The target is Csm2, a bacterial protein of the type III-A CRISPR system, and the binder is an antibody Fv. The site is a helical surface that mixes hydrophobic side chains with many charged and polar ones.

Target sequence: MITQVKLLRNVEDQLDDIVQLAEECIAKTNATQKEITGSQLRNLQNLAAATNSLRALENFIAYQMGRGNIPKEVGNQIMEDFQYLYKKAKEIANNEKADEQFERKLLIEMIQMYLGFLVRKFVAERKGEEK

Starting design: VH: EVQLVESGGGLVQPGRSLRLSCAASGFFFSFVNMHWVRQAPGKGLEWVSGINFNGSDIDYADSVKGRFTISRDNAKNSLYLQMNSLRAEDTALYYCAKMERYQRPGDPDANYWGQGTLVTVSS VL: DIQMTQSPSSLSASVGDRVTITCRASQSIGNNLNWFQHKPGKAPKLLIYGASNLHSGVPSRFSGSGSGTDFTLTISSLQPEDFATYYCQQLLSYTLATFGQGTKLEIK

This is the structural model for those sequences.
Amino acid sequence: MITQVKLLRNVEDQLDDIVQLAEECIAKTNATQKEITGSQLRNLQNLAAATNSLRALENFIAYQMGRGNIPKEVGNQIMEDFQYLYKKAKEIANNEKADEQFERKLLIEMIQMYLGFLVRKFVAERKGEEK
Amino acid sequence: EVQLVESGGGLVQPGRSLRLSCAASGFFFSFVNMHWVRQAPGKGLEWVSGINFNGSDIDYADSVKGRFTISRDNAKNSLYLQMNSLRAEDTALYYCAKMERYQRPGDPDANYWGQGTLVTVSS
Amino acid sequence: DIQMTQSPSSLSASVGDRVTITCRASQSIGNNLNWFQHKPGKAPKLLIYGASNLHSGVPSRFSGSGSGTDFTLTISSLQPEDFATYYCQQLLSYTLATFGQGTKLEIK
Repeated sequence: MITQVKLLRNVEDQLDDIVQLAEECIAKTNATQKEITGSQLRNLQNLAAATNSLRALENFIAYQMGRGNIPKEVGNQIMEDFQYLYKKAKEIANNEKADEQFERKLLIEMIQMYLGFLVRKFVAERKGEEK
Repeated sequence: EVQLVESGGGLVQPGRSLRLSCAASGFFFSFVNMHWVRQAPGKGLEWVSGINFNGSDIDYADSVKGRFTISRDNAKNSLYLQMNSLRAEDTALYYCAKMERYQRPGDPDANYWGQGTLVTVSS
Repeated sequence: DIQMTQSPSSLSASVGDRVTITCRASQSIGNNLNWFQHKPGKAPKLLIYGASNLHSGVPSRFSGSGSGTDFTLTISSLQPEDFATYYCQQLLSYTLATFGQGTKLEIK
């Protein structure tokens, strides 16, 4: 209960930065001009909601890049953004004097938020993209 | 807390092979693109090779193409450089580096280099 | 591939001087240009990223400008600890980089 409140508060505190991170990813990779769909980004978001495994997320991105469903610029930038969120989760967990379980839950929540903002920014800019 | 520790350098004869290793810690290695950069005595920095987070993208400097192979083992948090058919001009201090393409304010670890390992190619 | 040409190759200046180092790309690279400082016996240190953004912990006397093909690193008031070799660098992709040939700054 108290741990969950602390988790939600820290995620809320990071939302503006996470939005900025996601929007910059779309802009800097020029993602809406590449061979990628909102459905591919939504599949990644759905995987992040279903797992606590960072290796599963990396594996999925690598797989879709190898198939050409995620352009290499987009996939590589998402991975750099995950590394940033990883560093942030460690910093916050240290500041809260929390354990590794809290750190991992915080990271996964921030990744889920990041991917949600990424999908919404992509769809809003692409016009006519599938839902 | 980021650490990159290179090893495997030494004295070798021309035409021989050498394998460099780089042990990484303090970050999630599987998310990060990695590079080898070298500096020959009295010369500037020369980028050698780069590899993305999963090894699906690899690039080499023209001077080492066909002779050097970059690889990584994400389970061991390790980066490698296999150097075949070594030449005198490959003599250099070899750095392992992580280089993020984008930097964010207040992120001092987005670009980090090890201390290097010395390779000397001489008869 | 894109070539990066630095000028000058070496430079002598006194403490307090304003120093300017230039870097030219063989084709437009937007603002994708970094500056590094390299001192003997130490790993290279990032000074400027994205042509003009000061890296964390770097003194404000360092600044960068330019876009496209022509870029400048400026040290506004040279300090004794600024003796080093300076490199411009571009990450052409997530796996491909190019360095300029370097500028050796000697303080006199």

Binder residues are marked HC for heavy chain or LC for light chain, and unmarked residues belong to the target. Numbering runs sequentially along each chain. All structures and binding effects described here are computed, and none has been measured.

## Variant 1: HC R104Y and LC Y94F

HC R104, in CDR-H3, rests against L21 and Y84 and forms a salt bridge with E24. LC Y94, in CDR-L3, lies across E73, N76, Q77 and E80 and hydrogen-bonds to Q77. The pair is predicted to impair binding greatly, so the starting design stays. No reliable pose emerges. One mutation removes a charge and the other a hydroxyl, and either loss could matter.

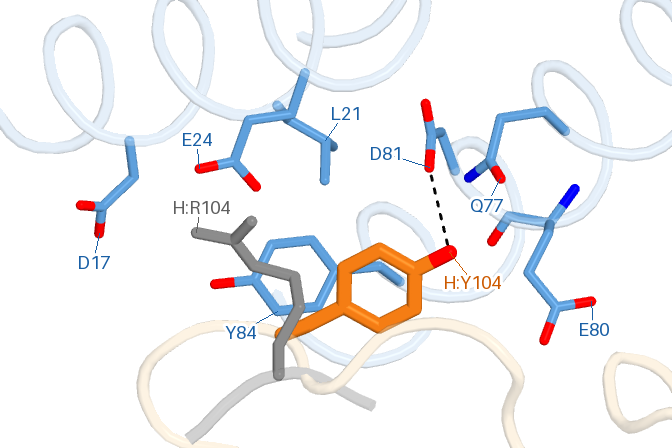
HC R104Y near L21, E24, D81 and Y84, with the old side chain gray, the new one orange and target residues blue. Dashes in these pictures mark polar contacts in a single prediction; some don't hold up in repeat predictions, and the text doesn't count them.

## Variant 2: HC R104Y and HC P108D

The same tyrosine substitution now comes with a mutation at HC P108, which has no stable contact with the target. This variant is a far poorer predicted binder than the start, and its placement is uncertain. Replacing proline may loosen CDR-H3, but the two mutations cannot be judged separately.

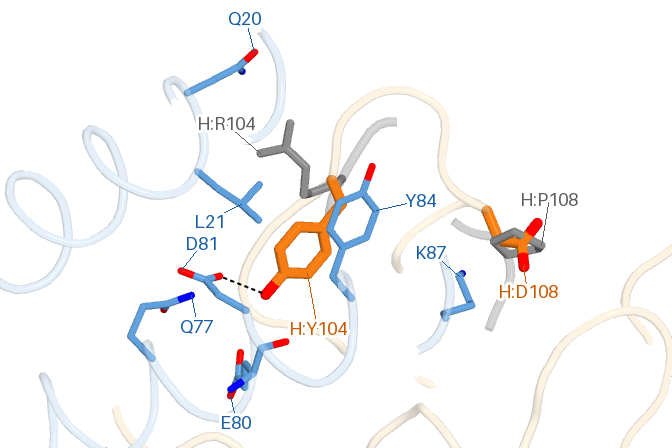
HC R104Y and HC P108D with L21, D81, Y84 and K87.

## Variant 3: HC N33S and HC Y102F

HC N33, in CDR-H1, only grazes N76 and E80. HC Y102, in CDR-H3, leans on K28 and Q77 and makes a backbone hydrogen bond to E80. The result is a predicted gain, and both mutations are carried forward.

HC F102 keeps the packing without the backbone bond, HC S33 just brushes E80, and HC S30 gains a hydrogen bond to E58. The smaller serine may let CDR-H1 settle more favorably, though neither mutation is tested alone here.

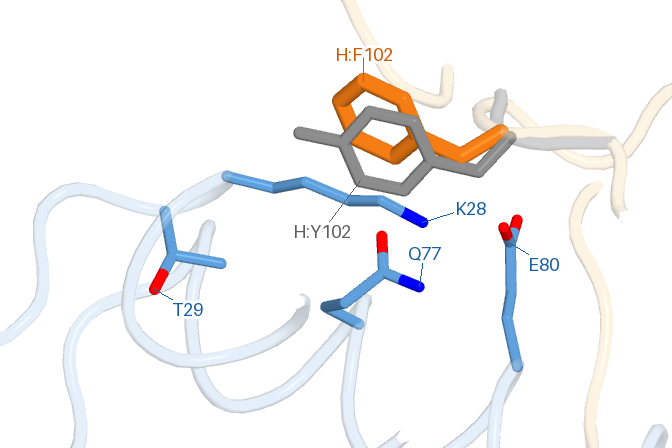
HC Y102F beside K28, T29, Q77 and E80.

## Variant 4: HC S30T and HC F102M

These mutations alter the serine bonded to E58 and the ring lying against K28 and Q77. In silico, the variant underperforms the best design so far and is dropped.

HC T30 touches E58 without the hydrogen bond. HC M102 keeps the ring's partners, reaches E24 and regains the backbone bond to E80, while LC N32 bonds to K28. These additions do not explain the decline; the lost serine bond or the greater flexibility of methionine may outweigh them.

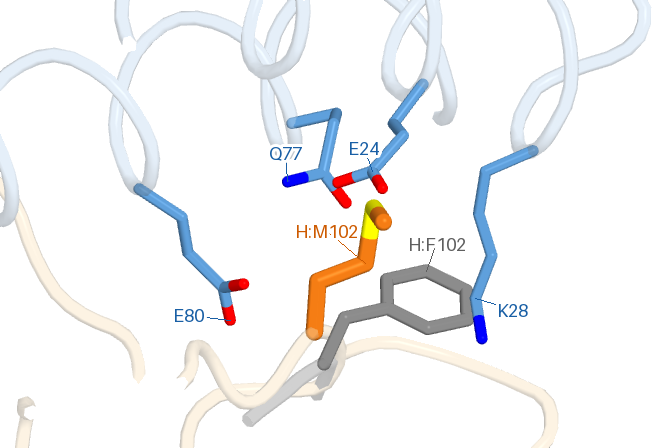
HC F102M among E24, K28, Q77 and E80.

## Variant 5: HC R104K and HC D109R

In the best design so far, HC R104 contacts L21 and Y84, pairs with E24 and sits near the like-charged K28. HC D109 forms a salt bridge with K87. Changing both brings a predicted loss, and neither mutation is kept.

HC K104 retains the packing and pairs with D81 instead. HC R109 has no lasting contact, and HC F102 slips off Q77. Reversing a charge that complemented K87 is a plausible cause.

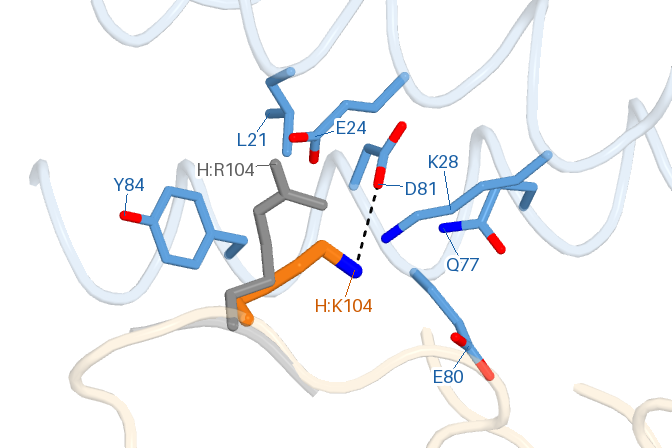
HC R104K with L21, E24, K28, D81 and Y84.

## Variant 6: HC N52Y and HC E100N

HC N52, in CDR-H2, hydrogen-bonds to N76, while HC E100, in CDR-H3, presses against the similarly acidic E80. The variant falls far behind in silico and is discarded. Without a dependable pose, the cause is open. Removing the acid should ease repulsion, but a bulky tyrosine may not fit where asparagine did.

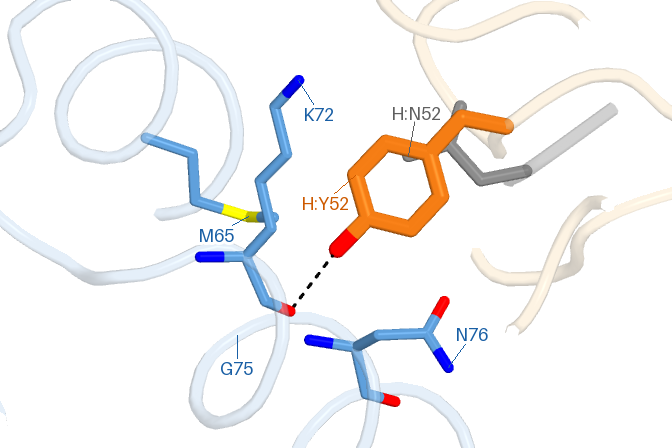
HC N52Y near M65, K72, G75 and N76.

## Variant 7: HC F31Y and HC F102N

HC F31 nestles against L54, M79, F82 and Q83, and HC F102 covers K28 and Q77. Predicted binding is severely impaired, so both phenylalanines stay.

HC Y31 loses L54, and both HC S30 and HC F53 lose contact with E58. HC N102 keeps its neighbors and adds a hydrogen bond to Q77. A hydroxyl may be unwelcome in the largely hydrophobic patch, although losing the ring at HC 102 could also contribute.

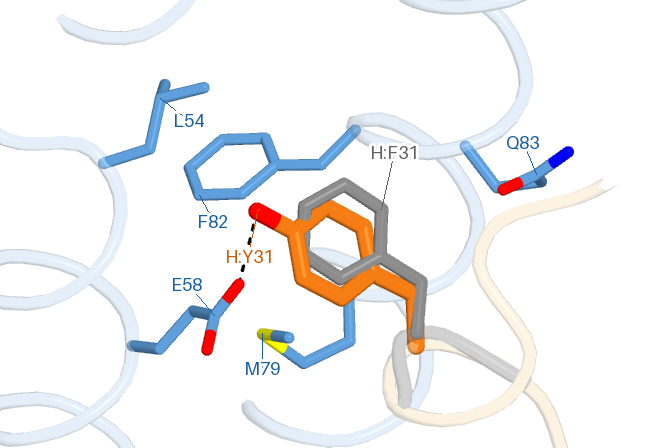
HC F31Y with L54, E58, M79, F82 and Q83.

## Variant 8: HC E100Q and LC Y94R

HC E100 abuts E80. LC Y94 spans E73, N76, Q77 and E80, hydrogen-bonding to Q77 and the backbone of E73. The predicted loss is large, and the variant is set aside with no trustworthy pose. Both mutations look electrostatically sensible near E80, but arginine may be a poor substitute for a flat ring and its hydroxyl.

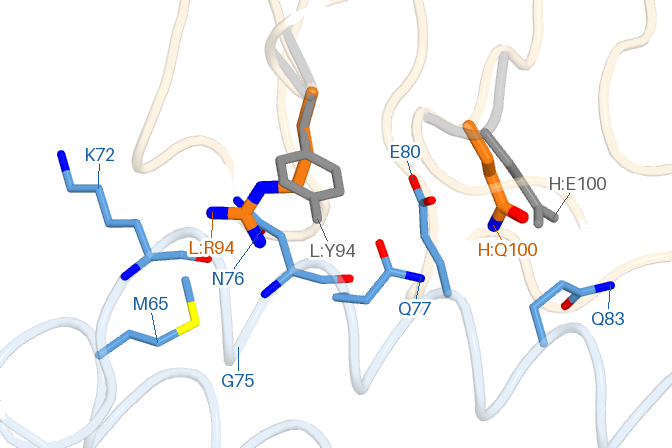
LC Y94R and HC E100Q laid onto the earlier design's pose, near N76, Q77, E80 and Q83.

## Variant 9: HC F28L

HC F28, in CDR-H1, sits against L54 and Y86, with a backbone hydrogen bond to Q83. Leucine is predicted to improve binding and joins the best design so far.

It preserves those interactions and also packs against Q83, while HC F31 trades its Q83 contact for E58. The smaller, branched side chain probably fits this surface better while remaining hydrophobic.

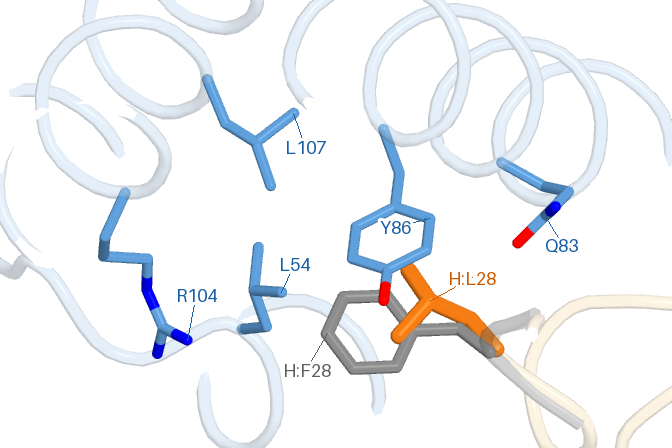
HC F28L with the target's L54, Q83, Y86, R104 and L107.

## Variant 10: HC E100T and HC R104Y

HC E100 still touches E80. HC R104 lies on L21 and Y84, close to K28, and now pairs with D81. This combination outperforms the best design so far in silico, and both mutations are adopted.

HC T100 contacts E80 without a negative charge. HC Y104 keeps the packing and hydrogen-bonds to Q77, D81 and the backbones of E80 and D81. These bonds, and the removal of like charges near E80 and K28, may together explain the gain. The same tyrosine appears in variants 1 and 2, so those predicted losses probably reflect its partner mutations or the earlier background.

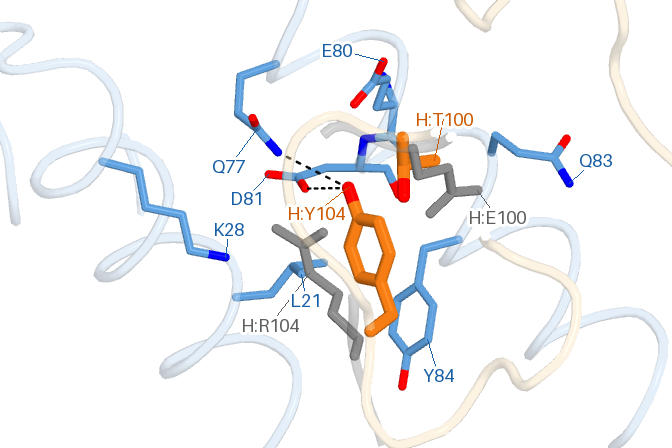
HC R104Y and HC E100T with L21, K28, Q77, E80, D81 and Y84.

## Variant 11: LC Y94S

Serine replaces the tyrosine that lies across E73, N76, Q77 and E80 and bonds to E73 and Q77. This single mutation makes a much poorer predicted binder and is rejected. No convincing pose remains. Serine has a hydroxyl but presumably lacks the reach and surface to serve the same partners.

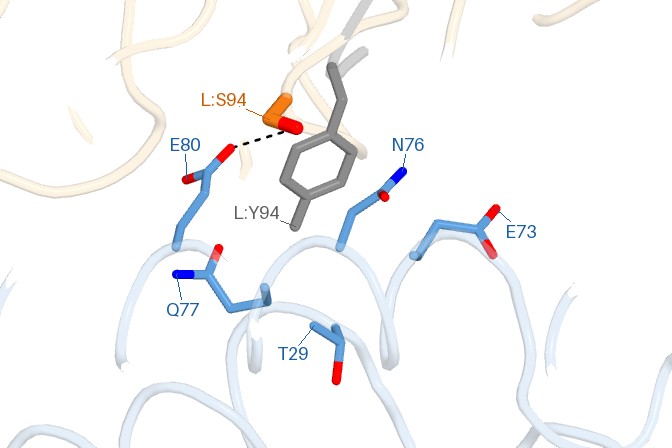
LC Y94S facing E73, N76, Q77 and E80.

## Variant 12: HC F53I and HC D107A

HC F53, in CDR-H2, contacts E58, A62, M65 and M79. HC D107, in CDR-H3, touches Y84 and forms a salt bridge with K87. Together the mutations cause a steep predicted loss and are not retained. The complex cannot be placed with confidence, and the missing ring, the missing charge or both could be responsible.

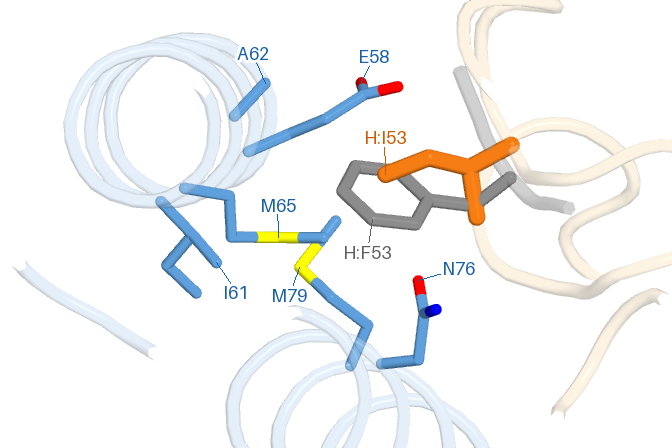
HC F53I near E58, I61, A62, M65 and M79.

## Variant 13: HC S33D and LC Y94R

HC S33 makes only glancing contact with E80, whereas LC Y94 covers E73, N76, Q77 and E80. The variant underperforms by a wide margin in silico, leaving the best design so far unchanged.

LC R94 forms a salt bridge with E80, touches N76 and bonds to Q77, but loses E73. HC D33 finds no stable partner, and HC R101 loses its backbone bond to E80. The salt bridge apparently cannot offset the lost ring, the added acid near E80, or both.

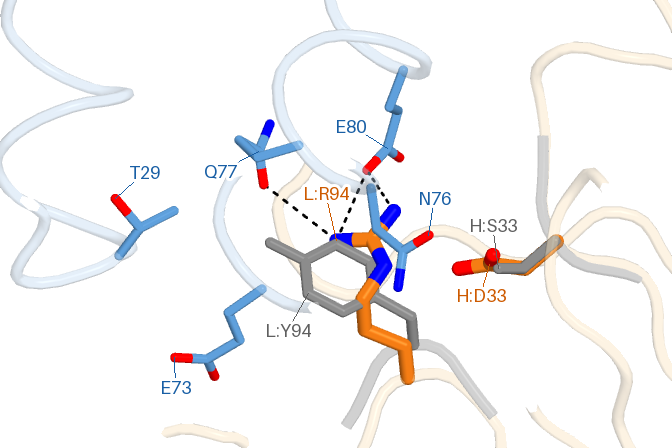
LC Y94R and HC S33D with E73, N76, Q77 and E80.

## Variant 14: HC F102Y

This mutation restores the original hydroxyl to the ring resting on K28 and Q77. Predicted binding is essentially unchanged, and phenylalanine stays. Tyrosine makes the same contacts, so the hydroxyl seems to matter little. That hints that HC N33S drives the gain in variant 3, though the background now differs.

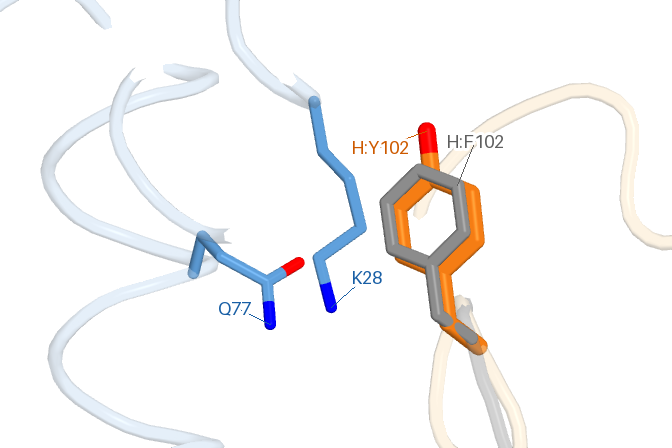
HC F102Y against K28 and Q77.

## Variant 15: HC T100A

Alanine replaces the threonine that touches E80. The two designs perform about equally in silico, and threonine is retained. HC A100 scarcely reaches E80, suggesting that packing here contributes little.

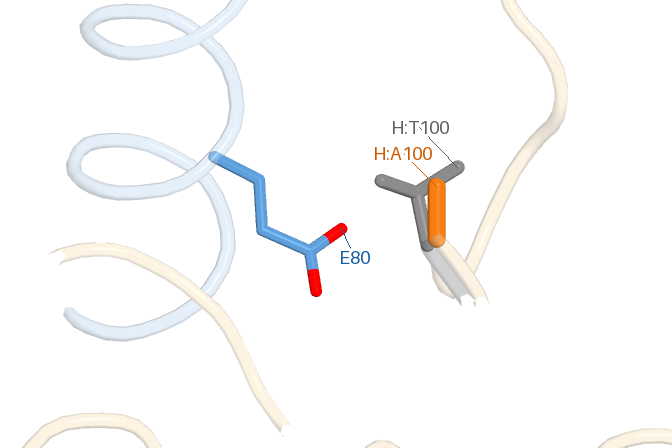
HC T100A beside E80.

## The overall best design

The best design is variant 10, which carries HC F28L, N33S, E100T, Y102F and R104Y with the original light chain. It is a far better predicted binder than the start, and its interface is modelled with confidence.

Final design: VH: EVQLVESGGGLVQPGRSLRLSCAASGFLFSFVSMHWVRQAPGKGLEWVSGINFNGSDIDYADSVKGRFTISRDNAKNSLYLQMNSLRAEDTALYYCAKMTRFQYPGDPDANYWGQGTLVTVSS VL: DIQMTQSPSSLSASVGDRVTITCRASQSIGNNLNWFQHKPGKAPKLLIYGASNLHSGVPSRFSGSGSGTDFTLTISSLQPEDFATYYCQQLLSYTLATFGQGTKLEIK

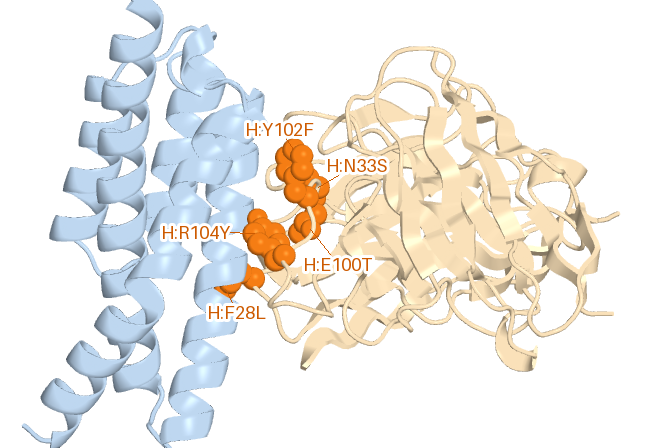
The whole final complex, with the target pale blue, the binder pale orange and side chains that differ from the start as orange spheres.

## What the predictions favor

The predictions favor hydrophobic side chains over L54, M65, M79, F82 and Y86: leucine at HC 28 and phenylalanine at HC 31 and HC 53. Along the polar stretch from E73 to D81, they favor tyrosine at LC 94 and HC 104, where it combines packing with hydrogen bonds. Every variant replacing LC Y94 shows a large predicted loss, although only serine is tested alone.

Either phenylalanine or tyrosine suits HC 102. Near E80, small neutral residues do well, with serine at HC 33 and threonine or alanine at HC 100. The best design also retains HC D107 and HC D109 against K87, HC S30 bonded to E58, and HC N52 bonded to N76.

The predictions argue against shrinking LC Y94 and, less firmly because these mutations come in pairs, against adding acid near E80, removing the acids facing K87, enlarging HC N52, or making HC F31 more polar. An extra hydrogen bond or salt bridge does not by itself make a better predicted binder.